Target, an M67 family peptidase from Nitrososphaerota: MSEITLLITENQIDTLIRSTKEDFPNESCSLLLGSIVDDEYHVKVLKKMENKAQSEYSFHMDSDELMKVYKWASDNGLDVVGVYHSHSEGSNPSDTDLTFMKINPVIWLIYDVSKSTYRAFLLVQDCLKEIKIKISKD

Starting nanobody, numbered sequentially along its chain: QVQLVESGGGLVQAGGSLRLSCVVSGSYFSLFPKGWYRQAPGKQRELVAAITTDGGTVYVDSVKGRFTISKDNAKKTVYLQMNSLKPEDTADYFCNLIAPFFDPDEVWGQGTQVTVSS

Co-folded model of the target and the binder:
């Protein structure tokens, strides 16, 4: 039984949502670092990223900051397992997000600010699949 | 800062071949996928080919079977072998690292011009 699952704690979710509220109305983004074991994507470390676009409709990361986080993760034996991203409306990935997902297939955790809901996605065989989120106590 | 230096472009007749090279400075070469892009006059820059950190490759349909992307980690260099060139392949060619949410105004290399005459 291989259902793809994102495993994240309540505290981690609360941290991400707090970051979204702090950045509102601008989109907020964080990298989700951890490990991938079979079809389980375990979040261990959150890295909040600055939204260089300063927009409520898009998110751009500083390339040097992003590269430093990827190197830090590699040096610490962590995978980049996903990306957290807030949207003012809707929880589906944008067209820009989908283009990126084709090159770098990681889990996308998307928070819909208007509905206060979140959903996770992964591009599998050119099909966007919503994946299960398992939330645990810290 | 990452710096990107493309080379190997030139004028070639249709059906000919060229090999493009891109040297990537810095310590990040092995951490990200790399891509070759092209931009024809009056058009938007488009991804042509990509190579993942594990060596997997992706091509757009218009070049599949004719172009081959490869890399040399020791030289921090990515290559694009272009065979069976067509006039519609005429463009400026650029390389870059592929990462999430890159700023579209991020600095690119100068590129290398490929011109395919009929």
């Amino acid at each position: 039984m291989s259902e793809i699952t994102l495993l994240i704690t309540e505290n981690q979710i609360d941290t991400l949502i707090r970051s979204t509220k702090e950045d509102f109305p601008n989109e907020s983004c964080s990298l989700l670092l951890g490990s991938i074991v079979d079809d389980e994507y375990h979040v261990k470390v959150l890295k909040k990223m600055e939204n260089k676009a300063q927009s409520e409709y898009s998110f751009h990361m500083d390339s040097d900051e992003l590269m430093k986080v990827y190197k830090w993760a590699s040096d610490n034996g962590l995978d980049v397992v996903g990306v957290y991203h807030s949207h003012s409306e809707g929880s589906n990935p944008s067209d820009t997000d989908l283009t990126f997902m084709k090159i770098n297939p990681v889990i996308w955790l998307i928070y819909d600010v208007s509905k206060s809901t979140y959903r996770a996605f992964l591009l599998v065989q050119d099909c966007l699949k919503e994946i299960k989120i398992k939330i645990s106590k810290d | 800062q990452v710096q990107l230096v493309e080379s190997g472009g030139g004028l070639v007749q249709a059906g000919g071949s060229l090999r493009l090279s891109c040297v990537v400075s810095g310590s990040y070469f092995s951490l990200f996928p790399k891509g070759w892009y092209r931009q024809a006059p009056g058009k938007q820059r488009e991804l042509v080919a990509a190579i993942t950190t594990d060596g997997g490759t992706v091509y757009v349909d218009s070049v599949k079977g004719r172009f081959t992307i490869s890399k040399d980690n020791a030289k921090k260099t990515v290559y694009l072998q272009m065979n069976s060139l067509k006039p519609e392949d005429t463009a400026d060619y650029f390389c870059n690292l592929i990462a999430p949410f890159f700023d579209p105004d991020e600095v690119w290399g100068q590129g290398t011009q490929v011109t395919v005459s009929s």

All structures here were modelled, and every effect on binding is a prediction rather than a measurement.

## Step 1: P100F

The binder was altered by P100F, and its predicted grip on the target loosened. In CDR3, Pro100 had rested against target Leu66 and Phe100. The variant could not be placed reliably, leaving its contacts unknown. Phenylalanine may have been too bulky, or the loop may have needed proline's rigidity. The starting design remained the template.

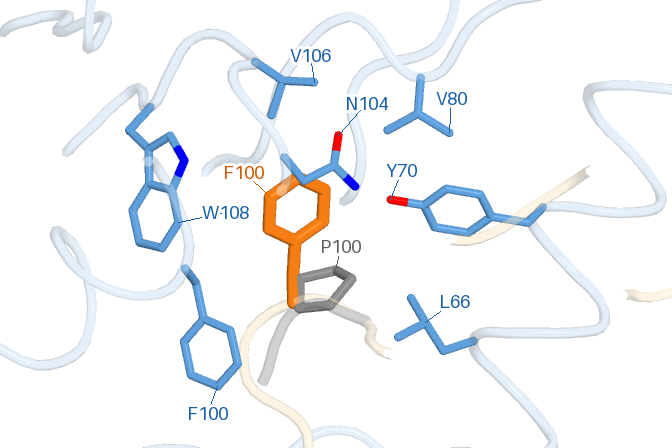
P100F near target Leu66, Tyr70 and Phe100, with the old side chain gray, the new one orange and target residues blue. Here and below, any dashes link polar atoms that lie close in one sampled model; the discussion ignores those that don't recur across predictions.

## Step 2: L31T+F32Y+D103A

When L31T+F32Y+D103A was made, predicted binding went down. In CDR1, Leu31 had touched target Lys71, and Phe32 had met target Met67 and Tyr70. In CDR3, Asp103 had formed a salt bridge with target Lys52, which alanine cannot do. No dependable complex emerged, and this step could not separate the three effects. The changes were dropped.

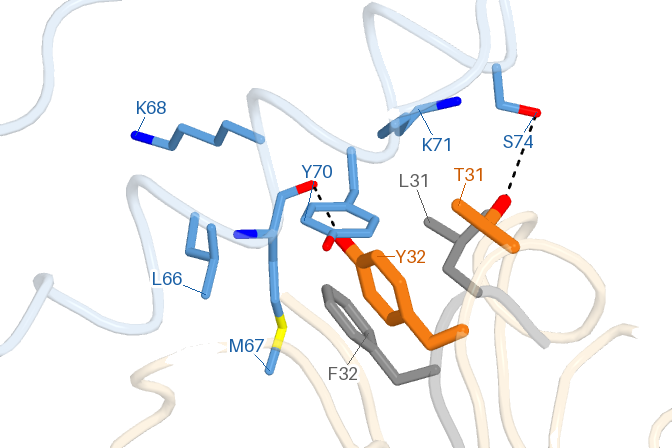
F32Y and L31T beside target Met67, Tyr70 and Lys71.

## Step 3: P100G

Carrying P100G, the modelled complex appeared less stable than the template, and its arrangement was uncertain. Glycine removed the ring that had lain against target Leu66 and Phe100. Since both a larger and a smaller residue had lost ground, proline's compact shape or its restraint of the backbone probably mattered. Pro100 stayed.

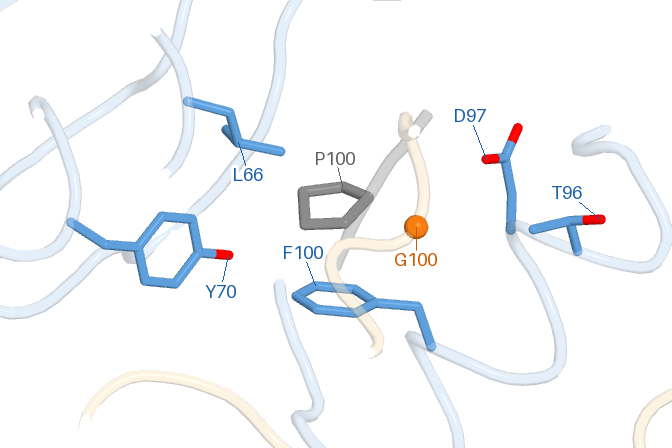
P100G with target Leu66, Thr96, Asp97 and Phe100.

## Step 4: S27A

S27A had essentially no predicted effect on binding. Ser27 in CDR1 had only grazed target Lys71, and alanine made no lasting contact. The salt bridge from binder Asp103 to target Lys52 also disappeared, suggesting that it contributed little. The template was left alone.

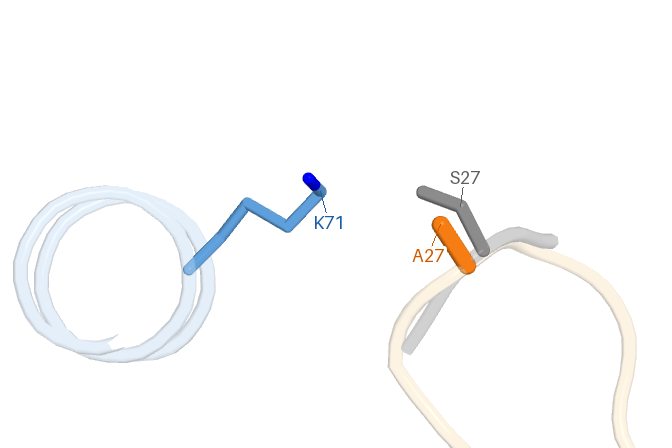
S27A next to target Lys71.

## Step 5: L31M+F32M+F101L

For L31M+F32M+F101L, predicted binding was lower. Flexible methionines replaced the CDR1 residues facing target Met67, Tyr70 and Lys71. Leucine replaced the Phe101 ring of CDR3, which had sat among target Cys29, Phe59, His60, Met61, Val83 and Trp108. Poorer filling of that pocket was plausible, but with three changes and no trustworthy structure the cause stayed open. None was kept.

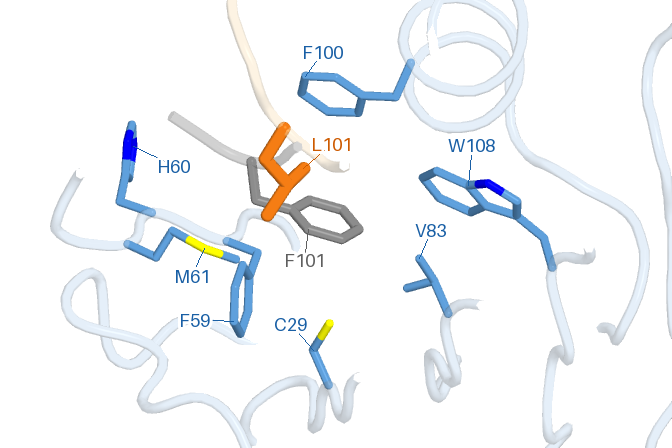
F101L among target Phe59, Met61, Val83 and Trp108.

## Step 6: F32Y+F102L+D103N

The binder received F32Y+F102L+D103N, which weakened its computed hold. Binder Phe32 had contacted target Met67 and Tyr70, while in CDR3 Phe102 had leaned on target Ser63 and Met67, and Asp103 had paired with target Lys52. The variant added a hydroxyl, removed a ring and neutralized a charge. It found no convincing position on the target and was set aside.

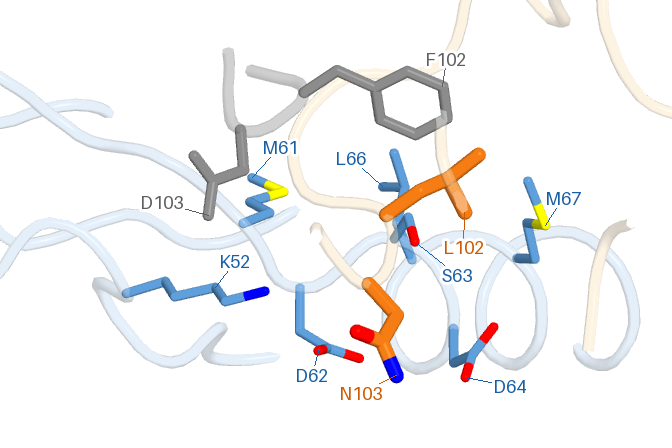
F102L and D103N, laid onto the earlier design's pose, near target Lys52, Ser63 and Met67.

## Step 7: F32Y

With F32Y made alone, expected binding fell. The new contacts could not be established, but binder Phe32 had lain against target Met67 and Tyr70, where an added hydroxyl might have been crowded or left without a hydrogen-bond partner. This change may therefore have contributed to the losses in steps 2 and 6. Phe32 was retained.

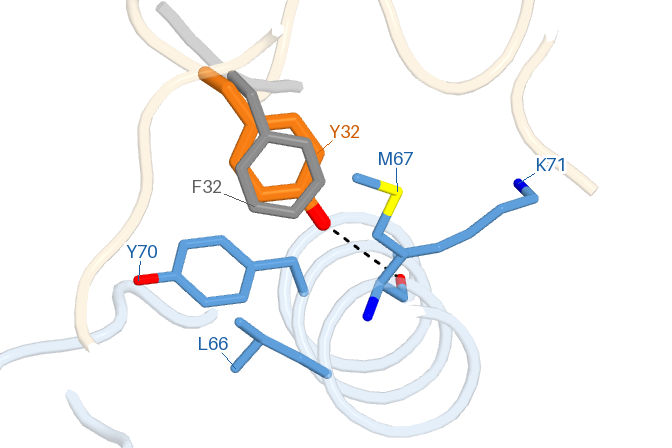
F32Y beside target Leu66, Met67, Tyr70 and Lys71.

## Step 8: F102V

Carrying F102V, the modelled complex appeared far more stable than the template. Binder Phe102 had touched Ser63 and Met67 on a target helix, whereas valine met Ser63 and Leu66. The smaller, branched side chain may have let CDR3 settle more comfortably.

Contacts shifted elsewhere too. Binder Pro33 gained target Phe100, binder Thr52 reached target Ile103, and binder Ile98 traded target Ile103 for Thr99. The salt bridge to target Lys52 was lost, again suggesting it was dispensable. This variant became the template.

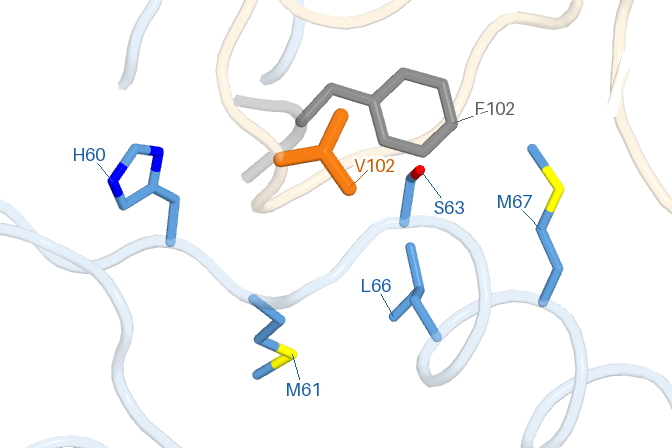
F102V against target Ser63, Leu66 and Met67.

## Step 9: P33K

P33K was predicted to be strongly unfavorable. Pro33 in CDR1 had nestled against target Phe100 and Ile103, but lysine only brushed Ile103. Binder Thr52 lost target Ile103, and binder Ile98 lost target Thr99 and Phe100. New contacts from binder Pro100 and Phe101, to target Asn104 and Phe100 respectively, did not compensate. A long, charged side chain seemed ill suited to this nonpolar patch, and the change was discarded.

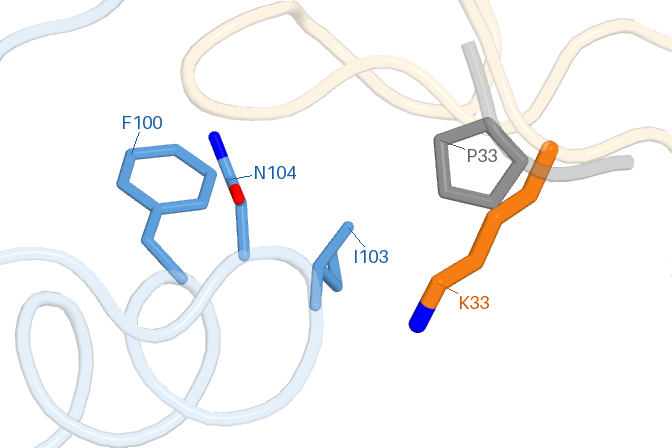
P33K near target Phe100, Ile103 and Asn104.

## Step 10: T52D+F101L+D103E

For T52D+F101L+D103E, computed binding was much lower. In the template, Thr52 of CDR2 touched target Ile103, and binder Asp103 touched target His60. Binder Phe101 sat among target Leu31, Phe59, Met61, Val83, Val106 and Trp108, with backbone hydrogen bonds to Met61 and Asp97. A charge beside Ile103 or an underfilled pocket could have hurt, but no change was isolated and the variant's placement was unreliable. The template stood.

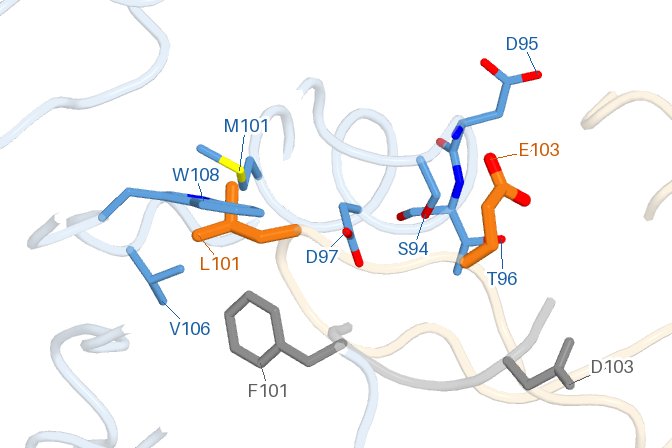
F101L and D103E, laid onto the earlier design's pose, with target Asp97, Val106 and Trp108.

## Step 11: A99V

The binder was altered by A99V, leaving its predicted grip about as it was. Ala99 in CDR3 had skimmed target Leu66, Met67 and Thr96. Valine made fuller contact with Leu66 and Met67, but binder Leu97 came away from Met67, so gain and loss may have cancelled. The change was not carried forward.

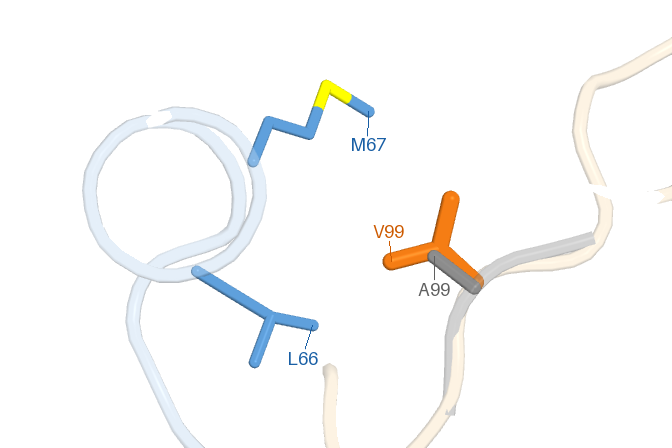
A99V beside target Leu66 and Met67.

## Step 12: F101Y

When F101Y was made, predicted binding dropped sharply. Tyrosine kept the backbone hydrogen bond to target Met61 and hydrogen-bonded to target His85, Asp97 and Trp108, but lost phenylalanine's packing against target Leu31, Val83, Val106 and Trp108. The contacts that binder Pro33, Thr52 and Ile98 had gained in step 8 also vanished. Accommodating the hydroxyl apparently cost more in nonpolar fit than its bonds returned. Phe101 stayed.

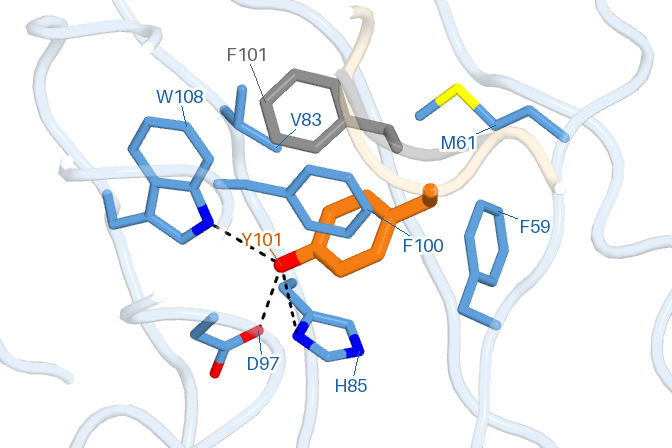
F101Y among target Met61, Val83, His85, Asp97 and Trp108.

## Step 13: P33F

Carrying P33F, the modelled complex appeared far less stable than the template. No well-defined arrangement showed what became of proline's contacts with target Phe100 and Ile103. Lysine and phenylalanine had both fared badly, so charge alone could not explain the preference, and small size or backbone shape seemed likelier. Pro33 was kept.

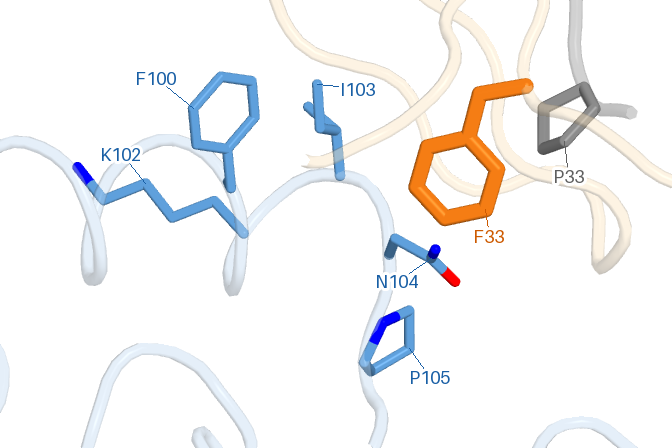
P33F near target Phe100, Ile103 and Asn104.

## Step 14: Y28F+A99L+E106D

Y28F+A99L+E106D was predicted to be favorable. In CDR1, Phe28 kept tyrosine's contacts with target Met67, Lys68 and Lys71. In CDR3, Leu99 pressed against target Ser63 and Met67, where alanine had made only glancing contact with the helix. Binder Asp106 kept glutamate's hydrogen bond to target Ser63 without its close approach to the like-charged Asp62. Binder Pro100 also regained target Leu66, while binder Leu97 lost Met67.

Fuller packing or reduced repulsion could have helped, but no single change could be credited. All three entered the template.

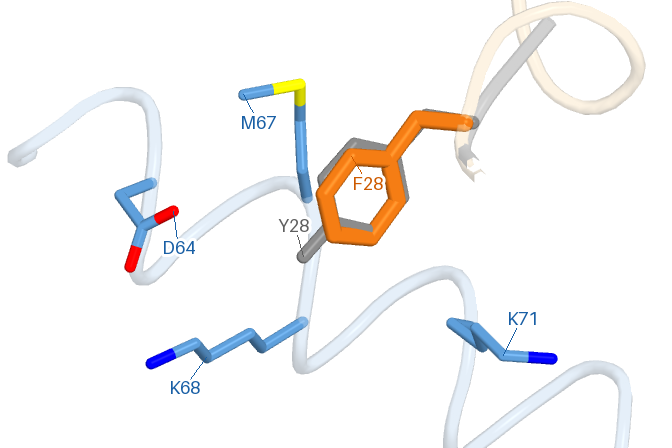
Y28F against target Met67, Lys68 and Lys71.

## Step 15: A50L

For A50L, predicted binding was higher. Ala50 in CDR2 had scarcely reached target Ile103, whereas leucine lay against it. The longer nonpolar side chain probably covered more of this hydrophobic residue. The change was kept.

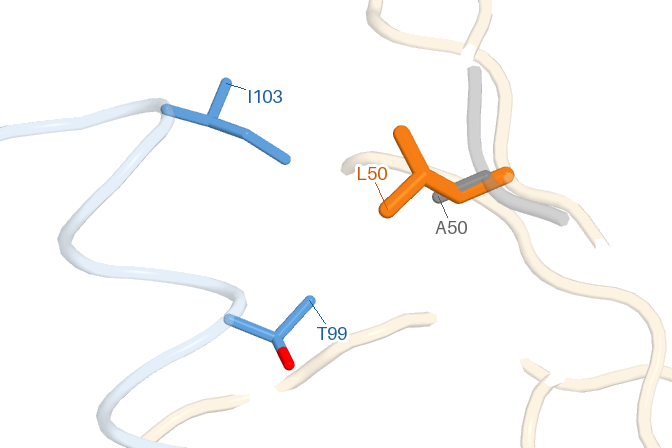
A50L with target Thr99 and Ile103.

## What the predictions favored

The best design carried Y28F+A50L+A99L+F102V+E106D. It was predicted to bind far better than the start, and its interface was modelled with confidence.

Final sequence: QVQLVESGGGLVQAGGSLRLSCVVSGSFFSLFPKGWYRQAPGKQRELVALITTDGGTVYVDSVKGRFTISKDNAKKTVYLQMNSLKPEDTADYFCNLILPFVDPDDVWGQGTQVTVSS

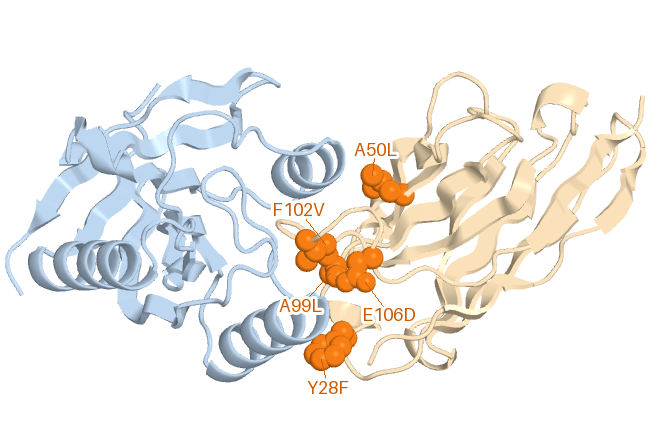
The whole final complex, with the target pale blue, the binder pale orange and side chains that differ from the start as orange spheres.

The predictions favored a largely nonpolar interface centered on binder Phe101, set in the pocket lined by target Leu31, Phe59, Met61, Val83, Val106 and Trp108. Along the target helix from Ser63 to Lys71, the preferred binder offered hydrophobic Phe28, Leu31, Phe32 and Leu99, a rigid Pro100 and a small, branched Val102, the change that gave the largest gain. Over target Thr99, Phe100 and Ile103, it placed a compact Pro33 and a longer aliphatic Leu50, alongside Thr52 and Ile98.

The predictions argued against adding a hydroxyl to binder Phe32 or Phe101, putting large residues at Pro33, or replacing Pro100 with glycine or phenylalanine. Leucine at binder position 101 remained suspect, though it was tried only in combination. Overall, they favored well-fitted nonpolar side chains over extra hydrogen bonds in the pocket or the salt bridge to target Lys52.